The starting design is a nanobody that sits against the strands and neighbouring loops of a DUF3892 domain-containing protein from Acetobacteraceae.

Target: MSEKWAKYIIVAVRYNSSDKHIHSVKRCEDLGDKLGDSEVRTKNAIVNAIENKNLTYATAYQDESGEWVEGAKVSVVVVNGKKYLRTDSNKKEEDNLGNLPEF

Starting nanobody: QVQLQESGGGLVQSGGSLRLSCAASRNLRAFRAIGWYRQAPGNQRELVASISGFDNTNYVDSVKGRFTISRDIAENTVYLQMNSLNPEDTAVYYCKGTTLLSDGATDYWGKGTQVTVSS

Here is the predicted structure of the unmutated complex.
Amino acid sequence: MSEKWAKYIIVAVRYNSSDKHIHSVKRCEDLGDKLGDSEVRTKNAIVNAIENKNLTYATAYQDESGEWVEGAKVSVVVVNGKKYLRTDSNKKEEDNLGNLPEF
Amino acid sequence: QVQLQESGGGLVQSGGSLRLSCAASRNLRAFRAIGWYRQAPGNQRELVASISGFDNTNYVDSVKGRFTISRDIAENTVYLQMNSLNPEDTAVYYCKGTTLLSDGATDYWGKGTQVTVSS
């Protein structure tokens, strides 16, 4: 069985229309030999999963042949008392999961 | 189509070092894992070392501390640095890569490269 990138893989993102913070994401369980069906989850559900349930998240995208390509690990960053989802080491007051498709 | 090409094998004396290379025809980030397997005469092919997403590595106990797997994304190449070689490391070494399509995983194998460690 292939190694997993994380427990869950974020494959799409929906932003709030006004401030470009994440409203929700599509995630799939990483089953190793495939990704499970996508599910919509709010930003707060993802933050809770990472912080309180010790569940790991990463991003992935499909290339032009449809094969899944490793993205980046997702972490929760706290800036000025607010929590953000990020895939980089920057501590900006914004969410950033890279260049994922929007839904 | 994915192609994997091994190189770097050869004859080396016990205690010596070799570095194997596995050149991939595709972006290494498209592989869930790339690893090295070896097969000595009369034995089954066995895992030696693998590297998966985010540079997570795994080694069989007999090579820990002596072998190091790494990848160079820019060169689409996975390396196996083999130090402190002994005759029991003699085998054909194969590169294996696994990709993930929406309906399942696919394995690809290289043709192998011979490593011979003389006493």

Every structure and effect on binding here is a presumably reasonable computed guess, not a measurement. Residues are numbered sequentially along each chain, not by an antibody scheme.

In CDR1, Arg26 forms a salt bridge with the target's Glu67, and Arg29 joins framework Arg71 in pairing with its Glu70. The nanobody's Arg32 lies against target Trp5, pairs with Asp30 and hydrogen-bonds to the backbone of Gly32. In CDR2, Phe54 nestles among the target's Trp5, Ala58 and Glu70 to Lys73. In CDR3, Leu100 rests on target Asp33, Lys34, Leu35 and Trp68. Each round alters the nanobody and is compared with the parent, the best design so far.

Round 1 makes p.Ala30Ser and p.Thr99Pro, and the bottom line is much poorer predicted binding. Ser30, like alanine, only grazes the target's Trp68 and Val69. Pro99 loses threonine's contact with target Glu67, and the pose shifts. Proline restricts the backbone and may distort CDR3, though the pair cannot be separated. The parent stays.

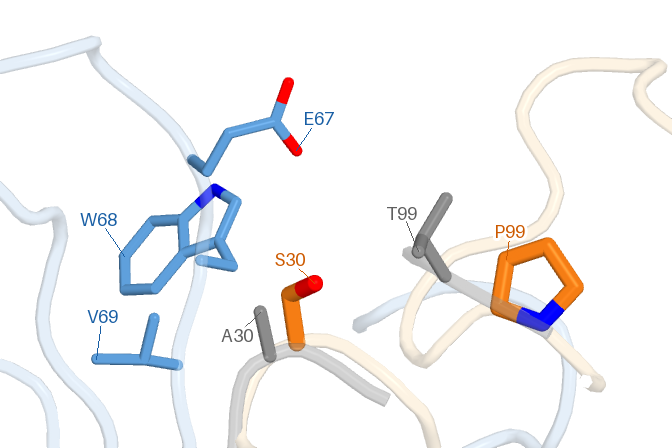
Close-up of p.Ala30Ser and p.Thr99Pro by target Glu67, Trp68 and Val69, with old side chains gray, new ones orange and target residues blue. These views use one predicted model apiece and draw its polar contacts as dashes; only those that persist from model to model count as bonds in the text.

Round 2 tries p.Phe54Tyr and p.Thr99Met, which calculations indicate strongly disfavor the complex. No reliable pose emerges. The old residues touched the target's Trp5 pocket and Glu67 respectively, and either site may resent a larger side chain.

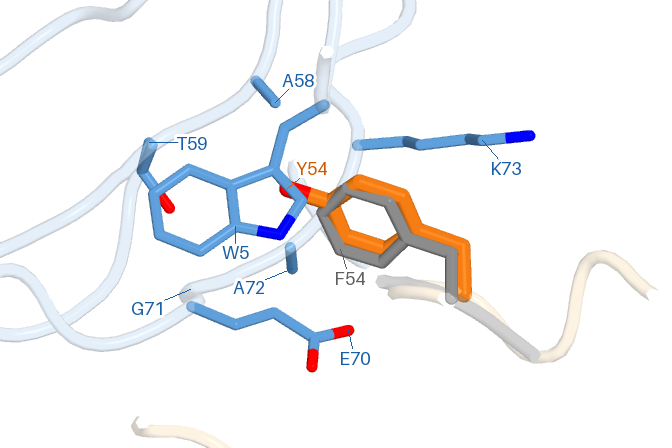
The p.Phe54Tyr site among target Trp5, Ala58, Glu70 and Lys73.

With p.Arg32Ser and p.Gly53Arg in round 3, one would expect far weaker binding. The nanobody cannot be placed with confidence. Serine lacks the reach and charge to pair with target Asp30, while arginine may crowd the spot where glycine skimmed target Trp5 and Glu70.

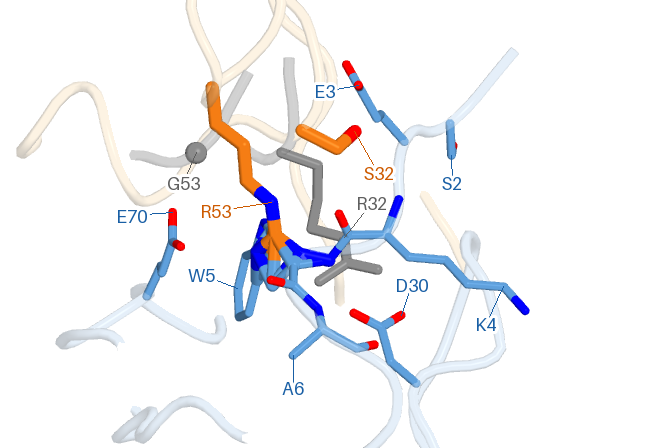
The p.Arg32Ser and p.Gly53Arg sites near target Trp5, Asp30 and Glu70.

In round 4, with p.Leu100Val and p.Ala105Asn, engagement likely fades sharply. Val100 keeps its packing and backbone hydrogen bond with target Trp68 but no longer reaches Asp33, Lys34 or Leu35. Asn105 adds a hydrogen bond to the target's Gly32 backbone, apparently too little compensation.

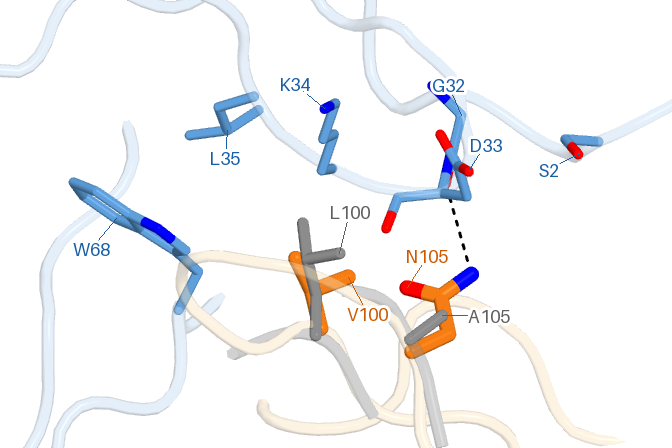
The p.Leu100Val and p.Ala105Asn sites beside target Gly32 to Leu35 and Trp68.

For round 5, p.Asn56Arg with p.Ala105Leu, the computed call is improved binding. Asn56 had no stable contact, whereas the longer arginine donates a hydrogen bond to the target's Lys4 backbone. Leu105 still rests on target Asp33 but gives up alanine's backbone hydrogen bond. Neither substitution can be credited alone, and both enter the new parent.

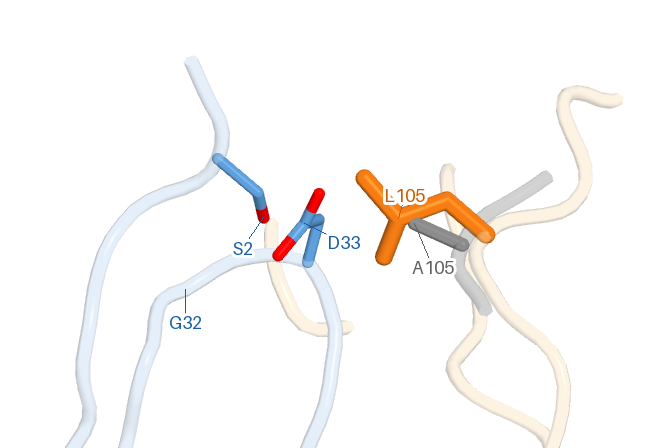
The p.Ala105Leu site beside target Ser2, Gly32 and Asp33.

Round 6 brings p.Gly53Phe and p.Leu105Lys, and predicted binding suffers badly. No trustworthy pose remains. Lysine might seem a good partner for target Asp33, but a ring in place of Gly53 may simply not fit beside target Trp5 and Glu70.

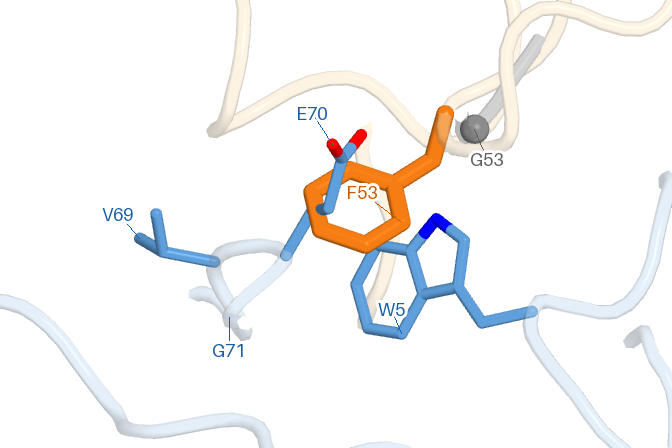
The p.Gly53Phe variant laid onto the earlier pose, near target Trp5 and Val69 to Gly71.

Round 7 combines p.Arg32Ser and p.Leu100Val, and the upshot is far poorer predicted binding. There is no dependable pose. Shortening both side chains presumably weakens two holds at once, arginine's on target Asp30 and leucine's on target Lys34 and Leu35.

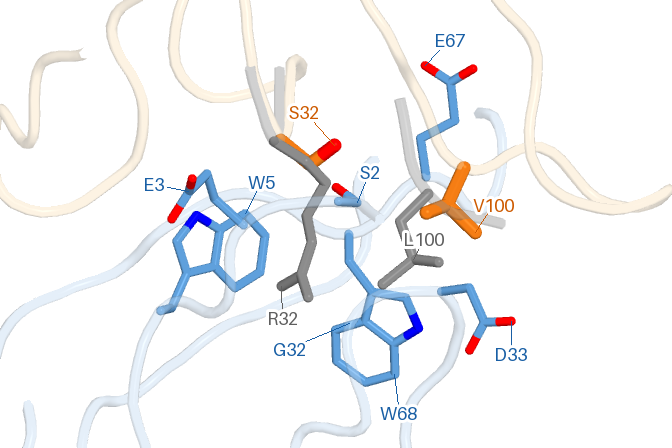
The p.Arg32Ser and p.Leu100Val variant laid onto the earlier pose, near target Trp5, Gly32 and Trp68.

In round 8, p.Arg29Trp and p.Phe54Tyr are calculated to work strongly against the complex. Trp29 keeps the backbone hydrogen bond to target Glu70 but loses the packing and salt bridge, and the nanobody's Arg71 loses its bridge too. Tyr54 bonds to the target's Trp5 backbone, yet packs only against Trp5 and Lys73. One new hydrogen bond seems a poor exchange for these losses.

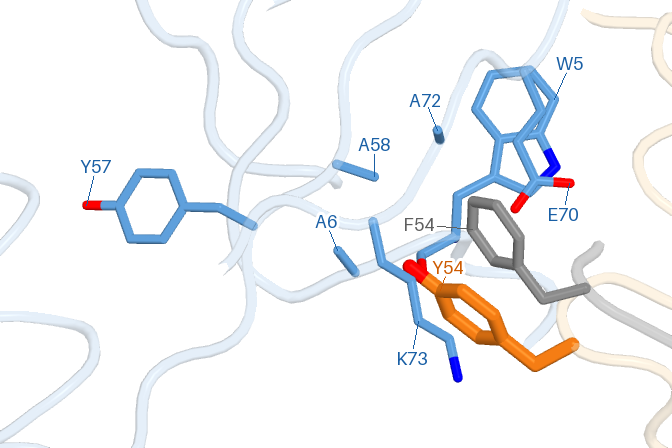
The p.Phe54Tyr site among target Trp5, Ala58, Glu70 and Lys73.

The round 9 variant, p.Thr98Arg with p.Ser102Asp, is expected to bind more tightly than the parent. Neither old residue made lasting contact. Now Arg98 forms a salt bridge with target Glu3, and Asp102 hydrogen-bonds to target Gln62 and Trp68. The nanobody's Arg56 also reaches the target's Ser2 backbone. Giving idle positions complementary partners plausibly explains the gain, and this becomes the parent.

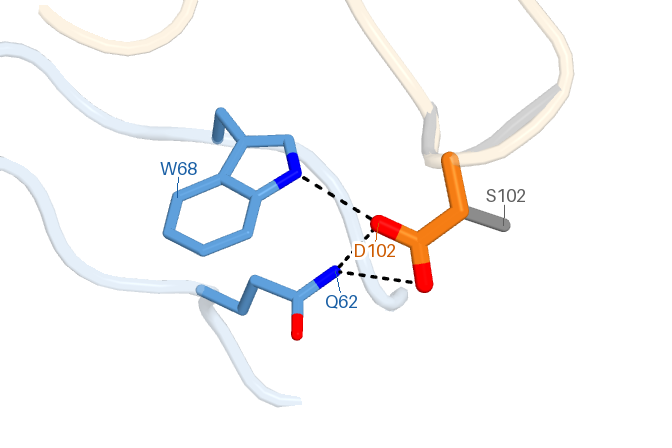
The p.Ser102Asp site with target Gln62 and Trp68.

With p.Phe54Tyr and p.Thr99Asn in round 10, engagement likely drops steeply. Asn99 preserves the packing and hydrogen bond that threonine has with target Glu67 in this parent. Tyr54 loses target Ala58, Gly71 and the backbone bond to Glu70. This suggests that the pocket accommodates the extra hydroxyl poorly, although tyrosine is never tested alone.

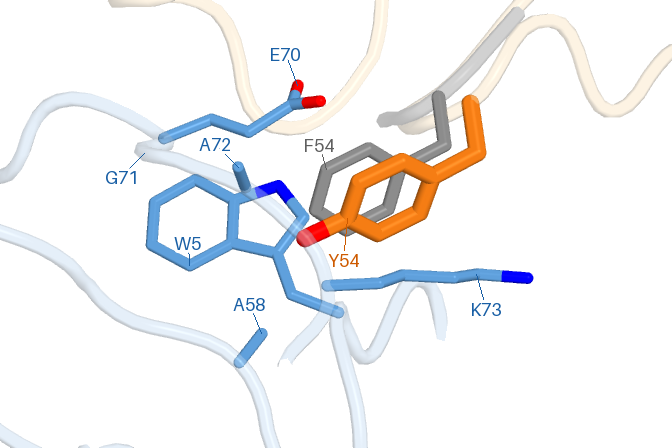
The p.Phe54Tyr site with target Trp5, Ala58 and Glu70 to Lys73.

Round 11 pairs p.Arg32Val with p.Phe54Trp, and the modelled verdict is greatly weakened binding. No convincing pose is found. Valine cannot form a salt bridge with target Asp30, and tryptophan may be too broad for the pocket that phenylalanine fills.

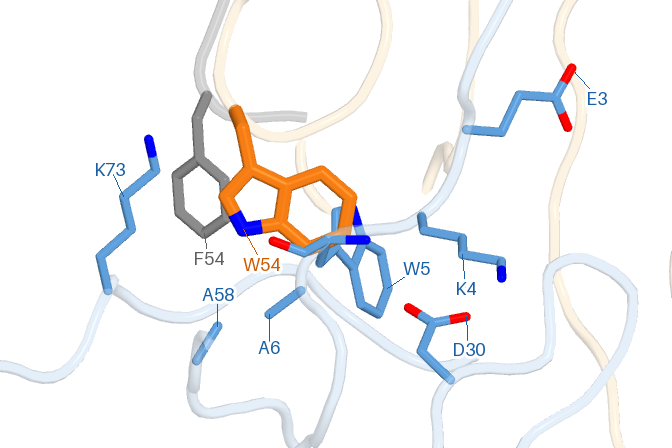
The p.Phe54Trp variant laid onto the earlier pose, near target Trp5, Ala58 and Lys73.

As for p.Arg32Ile and p.Thr99Arg in round 12, predicted binding suffers heavily. The pose is again uncertain. Isoleucine cannot supply arginine's polar bonds to target Asp30 and Gly32, and a positive charge at the position facing target Glu67 does not rescue the design.

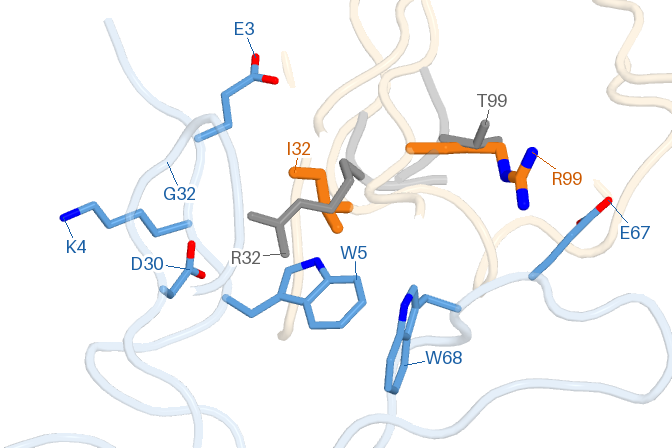
The p.Arg32Ile and p.Thr99Arg sites near target Trp5, Asp30, Gly32 and Glu67.

Round 13 introduces p.Ala30Tyr and p.Leu100Asn, and the result is much poorer predicted binding. No firm placement emerges. Tyrosine adds bulk where alanine just brushed the target, and polar asparagine probably suits the target's Leu35 and Trp68 less than leucine does.

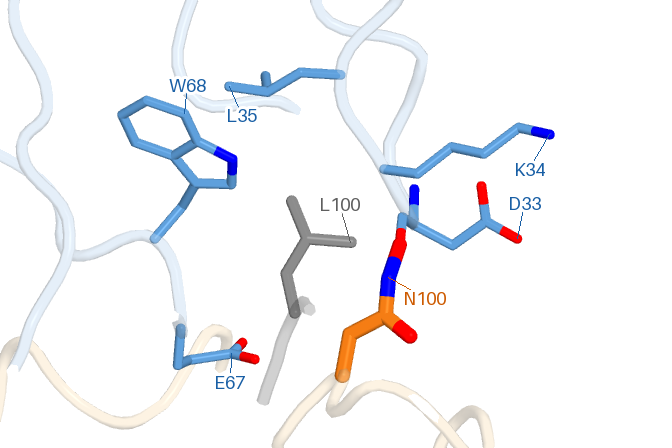
The p.Leu100Asn site near target Lys34, Leu35 and Trp68.

In round 14, calculations indicate that p.Arg32Trp and p.Thr99Met strongly disfavor the complex. The nanobody adopts a different pose, with Trp32 against the target's Ile9, Asp30, Lys34, Leu35, Ala60 and Trp68. Arginine's salt bridge is gone, and Met99 has no stable contact. Extensive packing by one residue need not make a better interface.

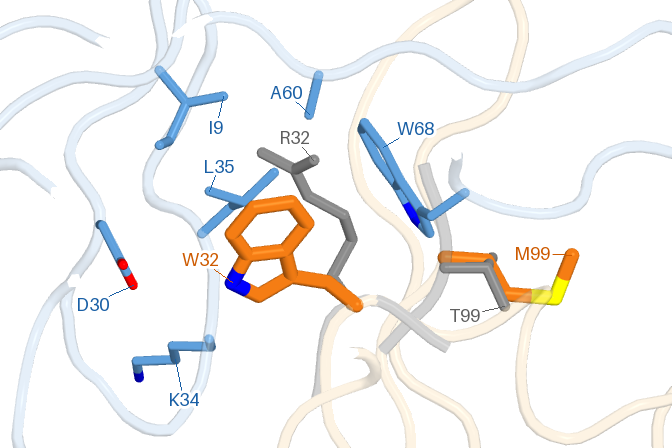
The p.Arg32Trp and p.Thr99Met sites, with the old binder laid onto the new pose, near target Ile9, Leu35 and Trp68.

With p.Ser52Ala and p.Leu101Thr in round 15, one would expect tighter binding. Ser52 hardly touched target Ser2, and alanine makes no consistent contact. Thr101 packs against target Gly66 and Glu67 as leucine did. Elsewhere, the nanobody's Leu100 regains target Lys34, while its Arg26 loses a salt bridge to target Asp63. These contacts do not clearly explain the gain. Both substitutions pass into the new parent.

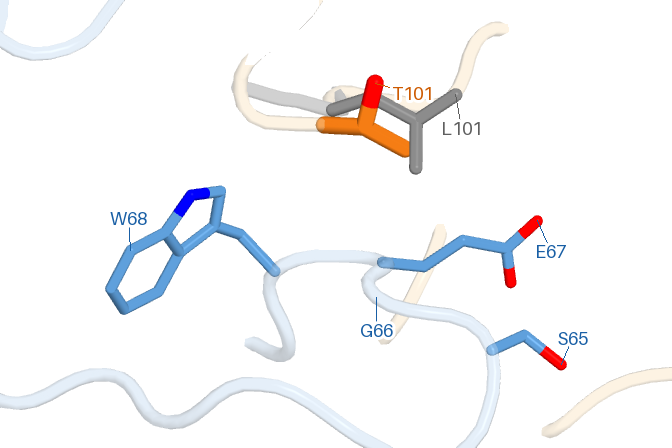
The p.Leu101Thr site beside target Ser65 to Trp68.

Round 16 makes p.Gly53Ser and p.Leu100Gln, and engagement likely fades markedly. Gln100 retains target Lys34 and the backbone bond to Trp68, but stops packing on Leu35 and Trp68. Ser53 now presses on target Trp5, while neighbouring Phe54 loses its hold on target Gly71 and its bond to Glu70. Even a small side chain at 53 may unsettle CDR2.

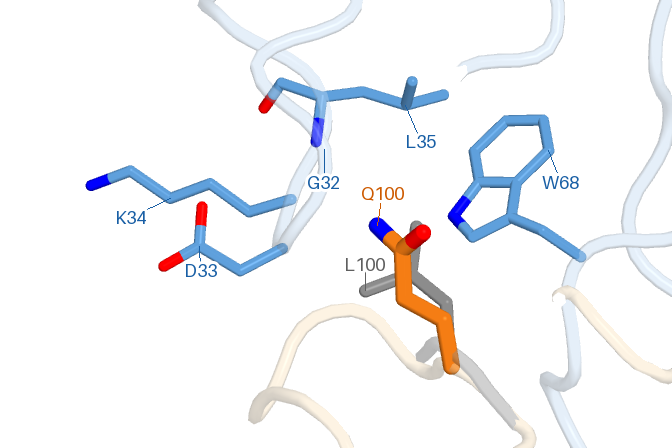
The p.Leu100Gln site with target Lys34, Leu35 and Trp68.

For round 17, p.Arg32Glu with p.Arg98Ser, the computed call is severely weakened binding. No credible pose survives. The substitutions remove the arginines that paired with target Asp30 and Glu3, and the new glutamate would probably be repelled there.

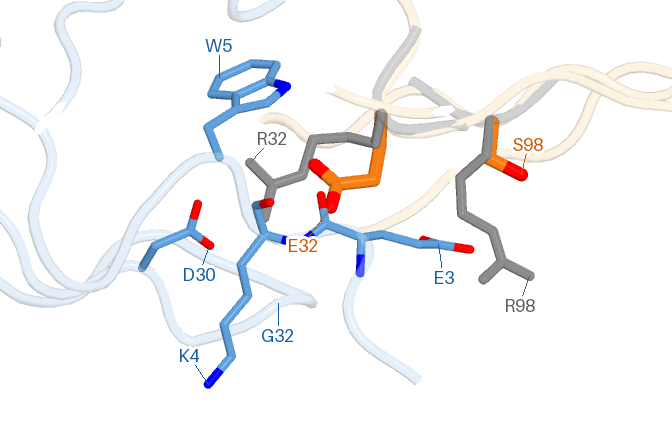
The p.Arg32Glu and p.Arg98Ser variant laid onto the earlier pose, near target Glu3 and Asp30.

With p.Ala30Glu and p.Leu100Met in round 18, predicted binding suffers greatly. Met100 keeps leucine's contacts and adds target Trp5 and Asp33. Glu30, however, brings negative charge close to target Asp63 and Glu67. Repulsion is the likelier cause, so methionine's own effect remains open.

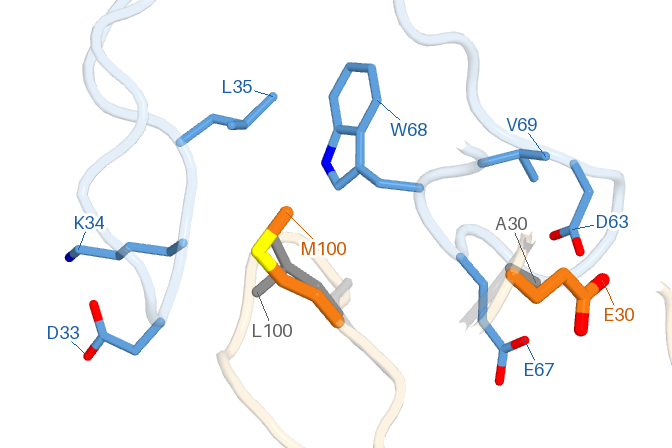
The p.Ala30Glu and p.Leu100Met sites near target Leu35, Asp63, Glu67 and Trp68.

The best design is the round 15 variant, carrying p.Ser52Ala, p.Asn56Arg, p.Thr98Arg, p.Leu101Thr, p.Ser102Asp and p.Ala105Leu. It is predicted to bind far better than the start, with a confidently modelled interface.

Final nanobody: QVQLQESGGGLVQSGGSLRLSCAASRNLRAFRAIGWYRQAPGNQRELVASIAGFDRTNYVDSVKGRFTISRDIAENTVYLQMNSLNPEDTAVYYCKGRTLTDDGLTDYWGKGTQVTVSS

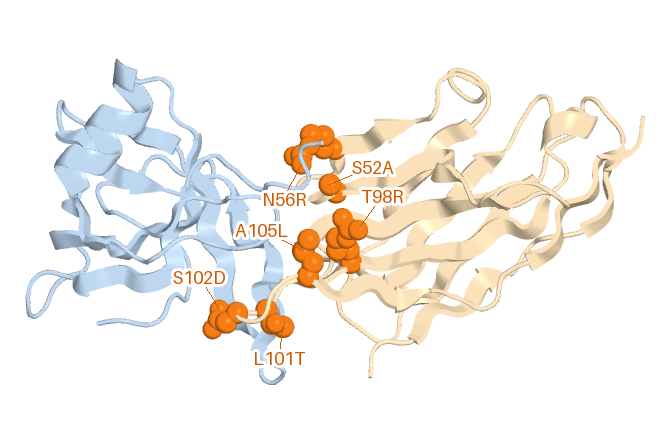
The whole final complex, with the target pale blue, the binder pale orange and side chains that differ from the start as orange spheres.

Because substitutions always come in pairs, the lessons about single positions are inferences. The predictions favor a binder that meets this target's acidic residues with arginines: 26 for Glu67, 29 and 71 for Glu70, 32 for Asp30 and 98 for Glu3. They favor phenylalanine at binder position 54, in the pocket by target Trp5, and a hydrophobic leucine at 100, against target Leu35 and Trp68. Around this core, they favor keeping the binder's Thr99 and using outlying positions for polar bonds, with Arg56 reaching the target's backbone and Asp102 meeting its Gln62 and Trp68.

They argue against replacing the binder's Arg32, enlarging Phe54, adding a side chain at Gly53, putting a shorter or polar residue at 100, or placing negative charge at 30 beside the target's Asp63 and Glu67.